# Reading a nanobody interface with a DUF493 protein

The nanobody covers a largely hydrophobic helical surface near the target's N-terminus and reaches onto neighboring helices, strands and the C-terminal tail. The target is a DUF493 domain-containing protein from Flavobacteriales. All structures and outcomes here come from computation, and none is a laboratory measurement.

Target sequence: MLTFLKIYMDMIYICTKVMSLMNSKENPKKFYERFRGQLQTSQEWPGLYMFKFIVKSKSDQVEKLKKLFDKSQKEVSLVNSSKNTFQSLTIKIQMASPDEVIDIYKKVAKIHDVIIL

Starting nanobody: EVQLVESGGGLVQPGGSLTLSCAASGSVFSLLVAAWYRQAPGKKRELVAGISLGGATFYMDSVKGRFTISRDNAKNSVYLQMNSLRAEDTAVYYCAALIETPEGMGPYWGQGTLVTVSS

Modelled complex:
């Protein structure tokens, strides 16, 4: 039980730390260039990209996130955590480039109580 | 049953290299955020490196520039390339991840693989 929670919290910490690096003014250019490069090599572009987010169960954040993806050709699914405290929101959507993906991440990072996976 | 299984540990001389692998098995929809931990004898477990689903990485300061975490989503696998190994890197290395399964999303971790750096 405690080990389960510890690892879960560490995984959330990693996601939060990565999100902080995306928004850092001190070294955003180096982080952004590396991340853009990783996205470029991860798949072909344009291409279908999968965003995953963690939100608290029954929060308003799911609808806020969906509004950022106001395109007609998206797949949305919602999966509960094993203890039903959090939900995983998946949005699969056609993206033109890594830059478009990063722009979405920057907008999501401004929404409180959302963990970017 | 979902399991994470580490491999690639062994005995290596200082300055040498090893690649650790971690593979998820069982009914797995997605391997999400993942990480490597290590625990040296008599020490607390520490977070070594992490990687998001999209490939963004995080490292503890003592391994930056020497270790590289990577992933292969098609194989549900995570890797740790360890270069310029030092005696203080001797530890049991553990893989951990959030995993999306038919029963929901939750944390999983492996039994570990031993890395010994000694001349």
């Amino acid at each position: 039980m405690l080990t389960f929670l510890k690892i879960y919290m560490d995984m959330i910490y990693i996601c939060t730390k990565v999100m902080s690096l995306m928004n850092s003014k001190e070294n955003p250019k180096k982080f952004y260039e590396r991340f853009r490069g990783q996205l470029q090599t991860s798949q072909e572009w344009p291409g279908l990209y999968m965003f995953k987010f963690i939100v608290k169960s029954k929060s308003d954040q799911v609808e806020k996130l969906k509004k950022l993806f106001d395109k007609s050709q998206k797949e949305v699914s919602l999966v509960n955590s094993s203890k039903n405290t959090f939900q995983s929101l998946t949005i699969k959507i056609q993206m033109a480039s890594p830059d478009e993906v990063i722009d979405i991440y920057k907008k999501v990072a401004k929404i409180h109580d959302v963990i970017i996976l | 049953e979902v399991q994470l299984v580490e491999s690639g540990g062994g005995l290596v001389q200082p300055g040498g290299s090893l690649t650790l692998s971690c593979a998820a098995s069982g009914s797995v929809f997605s391997l999400l955020v993942a990480a490597w931990y290590r625990q040296a004898p008599g020490k607390k477990r520490e977070l070594v490196a992490g990687i998001s689903l999209g490939g963004a990485t995080f490292y503890m300061d003592s391994v930056k520039g020497r270790f590289t975490i990577s992933r292969d989503n098609a194989k549900n696998s995570v890797y740790l390339q360890m270069n310029s190994l030092r005696a203080e890197d001797t530890a049991v290395y553990y893989c951990a991840a959030l995993i999306e399964t038919p029963e929901g999303m939750g944390p999983y971790w492996g039994q570990g693989t031993l890395v010994t750096v000694s001349s």

Numbering runs sequentially along each chain, with no antibody scheme. Residues belong to the binder unless marked as the target's. Each design is built on and compared with the best so far, called the reference.

## CDR1 and CDR2

What do V33I, S52P and G54A do to the starting nanobody?

Prediction: Binding is expected to be much weaker. V33 originally sits against target M11, I14, C15 and L117, while S52 and G54 only graze the surface. The edited binder cannot be placed reliably, so contacts do not explain the loss.

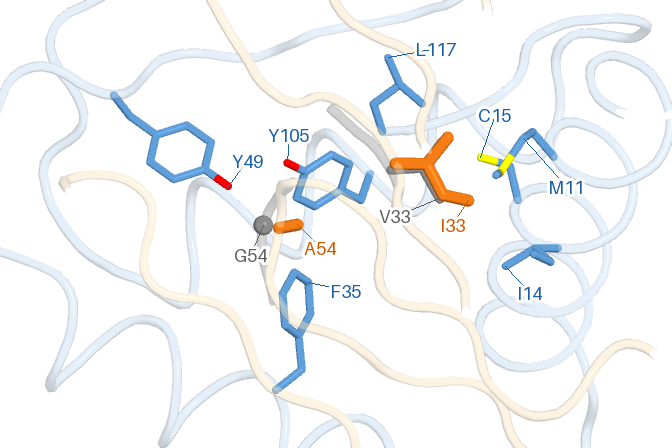
V33I and G54A, with old side chains gray, new ones orange and target residues, including M11, I14 and F35, blue. Each close-up shows one of several predicted models, with close polar atoms joined by dashes; the text follows the consensus of the predictions, so the two can differ.

How does S30N fare together with G50R?

Prediction: The pair brings a large predicted loss. In the reference, S30 brushes target M50 and K52, and G50 lies just within reach of target I14. No trustworthy arrangement emerges afterward, and neither edit can be singled out.

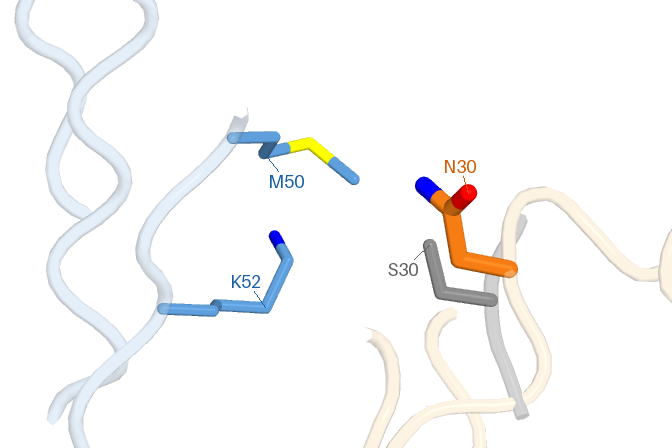
S30N beside target M50 and K52.

What follows from G54M alone?

Prediction: The modelled interaction gets stronger. Where glycine hardly meets the target, methionine rests on target F35, Y105 and L117 and forms a backbone hydrogen bond with the last. Its flexible, nonpolar chain probably fills unused hydrophobic space. L53 also reaches target L117, although A56 leaves target F35. G54M enters the reference.

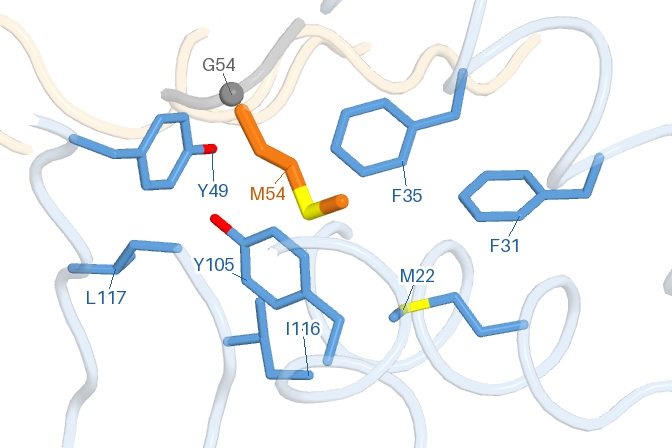
G54M among target F35, Y105 and L117.

## CDR3 and CDR2

What happens with L98F and Y108N in CDR3?

Prediction: Computed binding is weaker. F98 keeps leucine's contacts with target Y8 and M11 and adds target I12 and I54. However, N108 gives up a faint contact with target I7, and M54 slips off target L117. The wider reach of the ring may come at its neighbors' expense, but the edits are not separated.

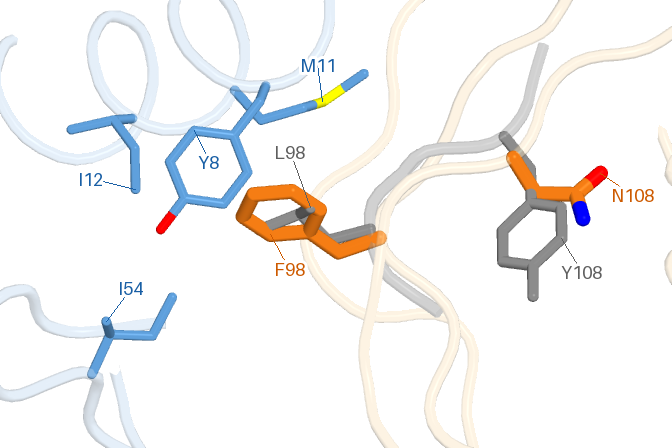
L98F and Y108N with target Y8, M11, I12 and I54.

How does CDR2 respond to M54A with F58H?

Prediction: The modelled interaction gets far weaker. Alanine holds none of methionine's contacts with target F35, Y105 and L117, whereas H58 still meets target K17 as phenylalanine does. This suggests that shortening residue 54 is costly, though F58H may contribute.

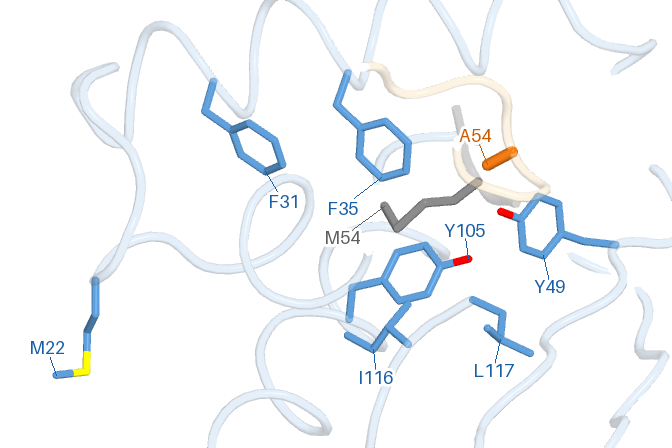
M54A near target F35, Y105 and L117.

What is the effect of S30I with M105F?

Prediction: This is a predicted gain. In CDR3, F105 retains methionine's contacts with target I54, S81 and S88 and its backbone hydrogen bonds to target N80 and S82. It also packs against target Y8, V79, N80, F86 and Q87. Residue 30 stays peripheral, and M54 loses its backbone hydrogen bond. A broad ring lying across the strands is the likelier cause, though it is not tested alone. Both edits are carried forward.

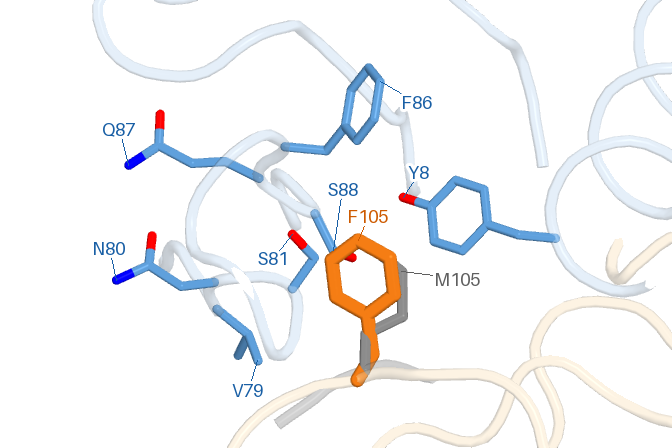
M105F with target Y8, V79, F86 and S88.

Where do F105H and P107M lead?

Prediction: Expected binding falls sharply. The smaller, more polar histidine keeps only target S81 and S88 and loses the backbone hydrogen bonds. M107 preserves proline's contacts with target F4, I7 and Y8 and adds target M11, which L98 loses. Reduced packing and a less rigid loop could both matter.

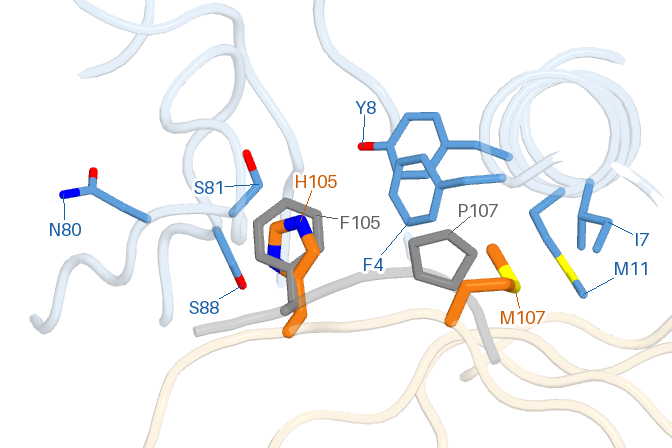
F105H and P107M with target F4, Y8, S81 and S88.

What comes of combining G50I and M54Y?

Prediction: A large loss is computed. Unlike glycine, I50 presses on target M11 and I14, but V33, A35 and Y37 each lose a contact along that helix, as if it were wedged away. Y54 keeps target F35 and L117 while trading target Y105 for I116, and its share is unclear.

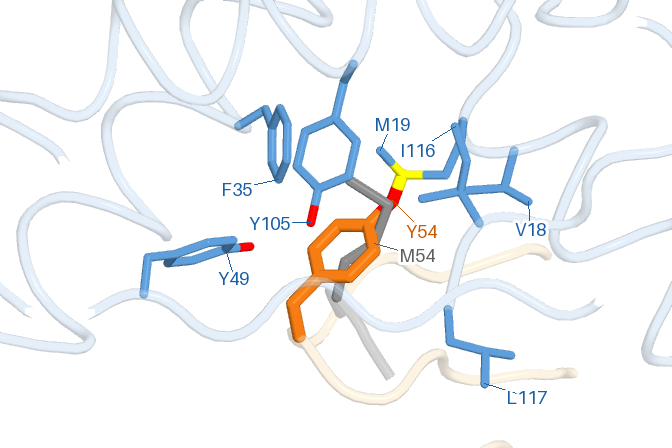
M54Y among target F35, Y105, I116 and L117.

What does G50P do by itself?

Prediction: Modelled binding is much weaker. Proline meets target I14 more fully than glycine, yet V33 loses that same residue and F58 loses target Y13. The ring may crowd the helix or distort the binder's backbone.

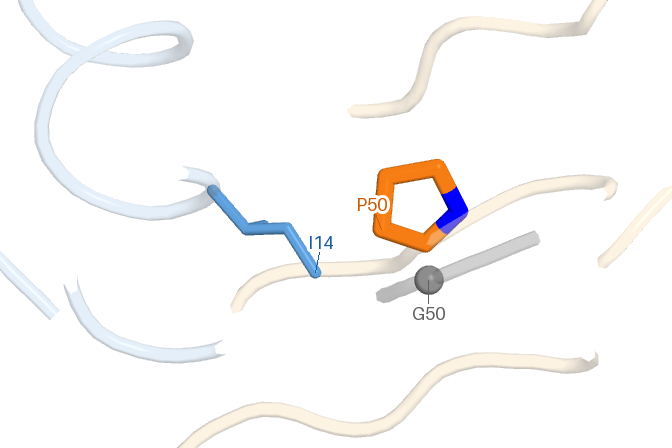
G50P next to target I14.

How do I30S, M54P and F105M work out together?

Prediction: The computed interaction weakens greatly. S30 remains marginal, P54 keeps target F35 but loses target Y105 and L117, and M105 no longer covers target V79, F86, Q87 or S88. R45 also approaches the like-charged target K6. Thinner packing in both loops is a plausible cause.

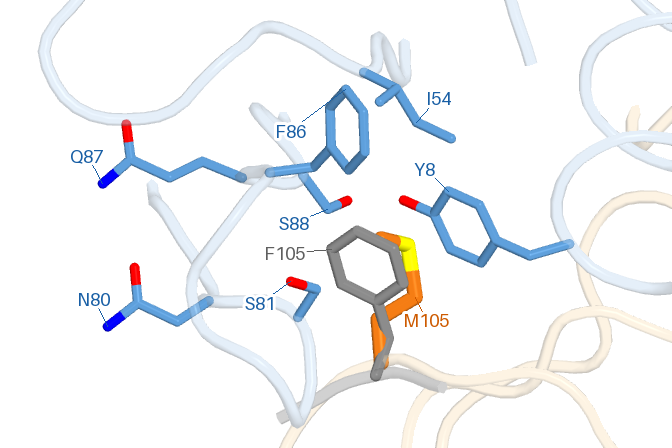
F105M with target Y8, I54, S81 and F86.

What results from S52L paired with M54A?

Prediction: Binding is predicted to weaken. Leucine turns serine's glancing contacts into packing with target C15, V18 and L117, while A54 retains only target F35. The new hydrophobic contacts seem not to make up for the missing methionine.

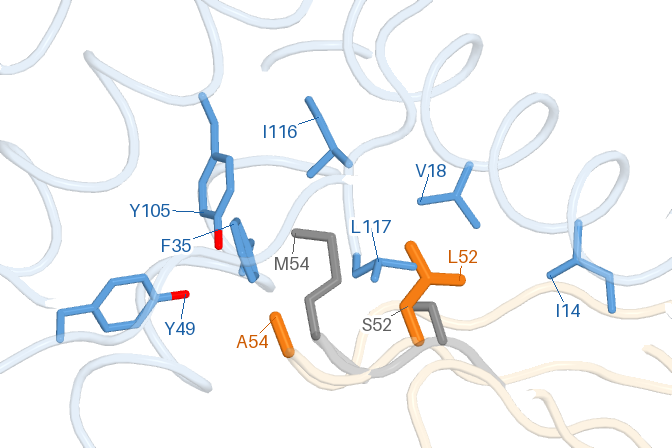
S52L and M54A near target V18, F35 and L117.

## Facing the target's N-terminal helix

What happens when G50L accompanies L98W?

Prediction: The predicted loss is large. L50 gains packing against target M11 and I14, while A35 loses the former and V33 the latter, echoing the design containing G50I. W98 meets the same target Y8 and M11 as leucine despite its bulk. Either edit could crowd the helix.

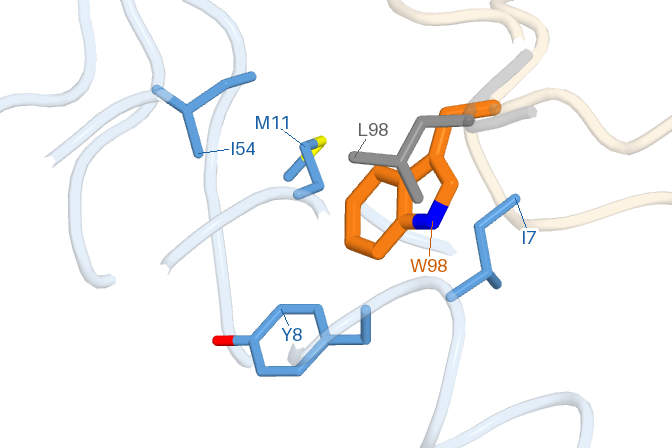
L98W beside target I7, Y8, M11 and I54.

How does G50E fare alone?

Prediction: The modelled interaction becomes far weaker. Glutamate puts a charge against nonpolar target I14 and V18. V33 and A35 lose target M11, and Y37 loses its hydrogen bond to target D10. Since uncharged replacements also fare poorly, lack of room is a likelier common cause than charge.

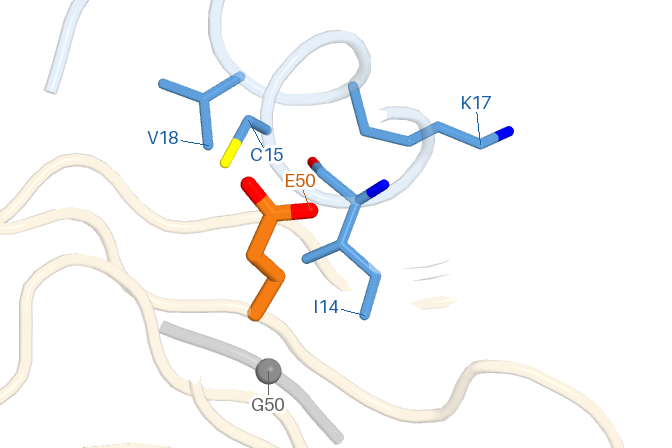
G50E with target I14, C15, K17 and V18.

What about L98Y as a single edit?

Prediction: Computed binding drops steeply. Tyrosine adds target I7 to leucine's partners, but V33 loses target C15, A35 loses target M11, and P107 loses target Y8. An aromatic ring appears too bulky here, consistent with the designs containing F98 and W98.

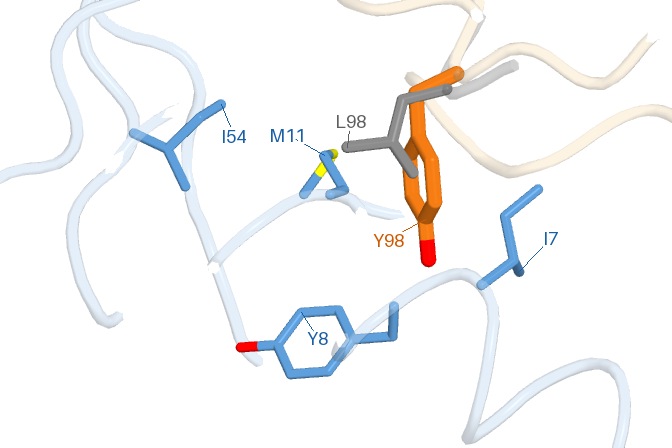
L98Y among target I7, Y8, M11 and I54.

## Around the CDR2 and CDR3 loops

What does E100D change?

Prediction: Expected binding is weaker. Aspartate preserves the salt bridge to target K52 but loses the packing with target V79 and the hydrogen bond to target S88. With charge unchanged, glutamate's extra reach seems to matter.

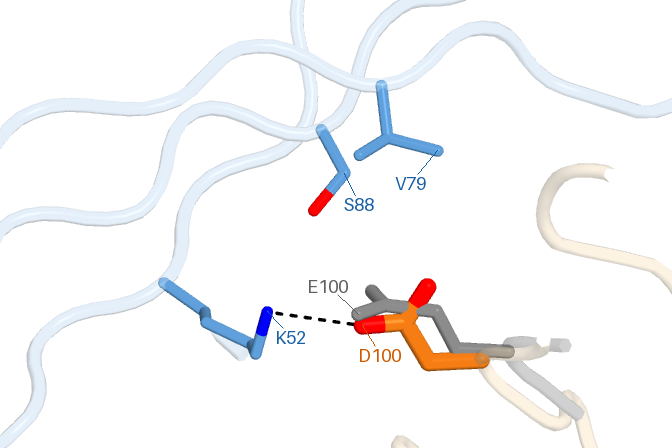
E100D with target K52, V79 and S88.

What is the result of S52L, A56L and G106P?

Prediction: Modelled binding is stronger. L52 settles against target I14, C15, V18 and L117, where serine makes little contact. L56 keeps alanine's contact with target V18 and adds target F31 and F35. P106 meets target F4, whereas glycine has no stable partner. The added nonpolar packing apparently outweighs the loss of F105's backbone hydrogen bonds, though no single edit can take the credit. All three are kept.

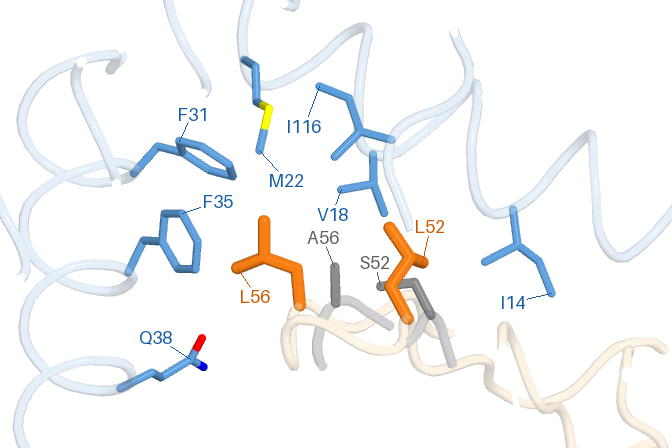
S52L and A56L with target I14, V18, F31 and F35.

## The whole interface

This last design is the best overall. It carries S30I, S52L, G54M, A56L, M105F and G106P, and its predicted binding is far stronger than the starting nanobody's, with a confidently modelled interface.

Final nanobody: EVQLVESGGGLVQPGGSLTLSCAASGSVFILLVAAWYRQAPGKKRELVAGILLMGLTFYMDSVKGRFTISRDNAKNSVYLQMNSLRAEDTAVYYCAALIETPEGFPPYWGQGTLVTVSS

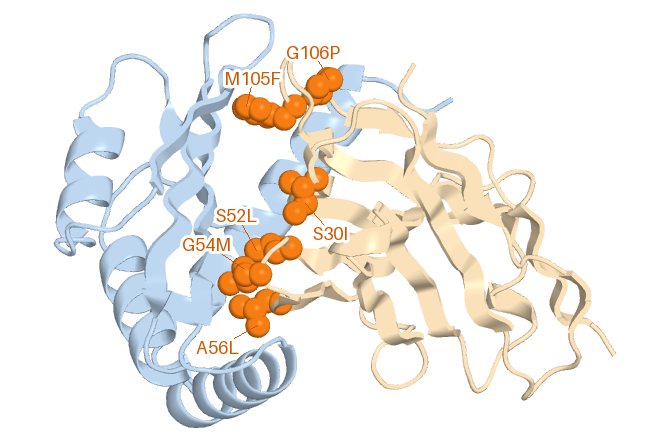
The final complex, with the target pale blue, the binder pale orange and side chains that differ from the start as orange spheres.

The predictions favor a binder that adds hydrophobic contact through its loops while leaving the target's N-terminal helix seated against V33, A35, Y37, L98, P107 and W109. In CDR2, they favor methionine at 54 against target F35, Y105 and L117. Leucines at 52 and 56 and proline at 106 are supported as a group. In CDR3, the target's strands appear to suit a broad nonpolar ring at 105 and a long acidic side chain at 100.

The changes to avoid, by these predictions, are replacing G50, placing an aromatic ring at 98 and shortening E100. Combined edits also argue against alanine or proline at 54 and histidine at 105. A larger side chain appears useful where it fills open space, and costly where it pushes its neighbors off the helix.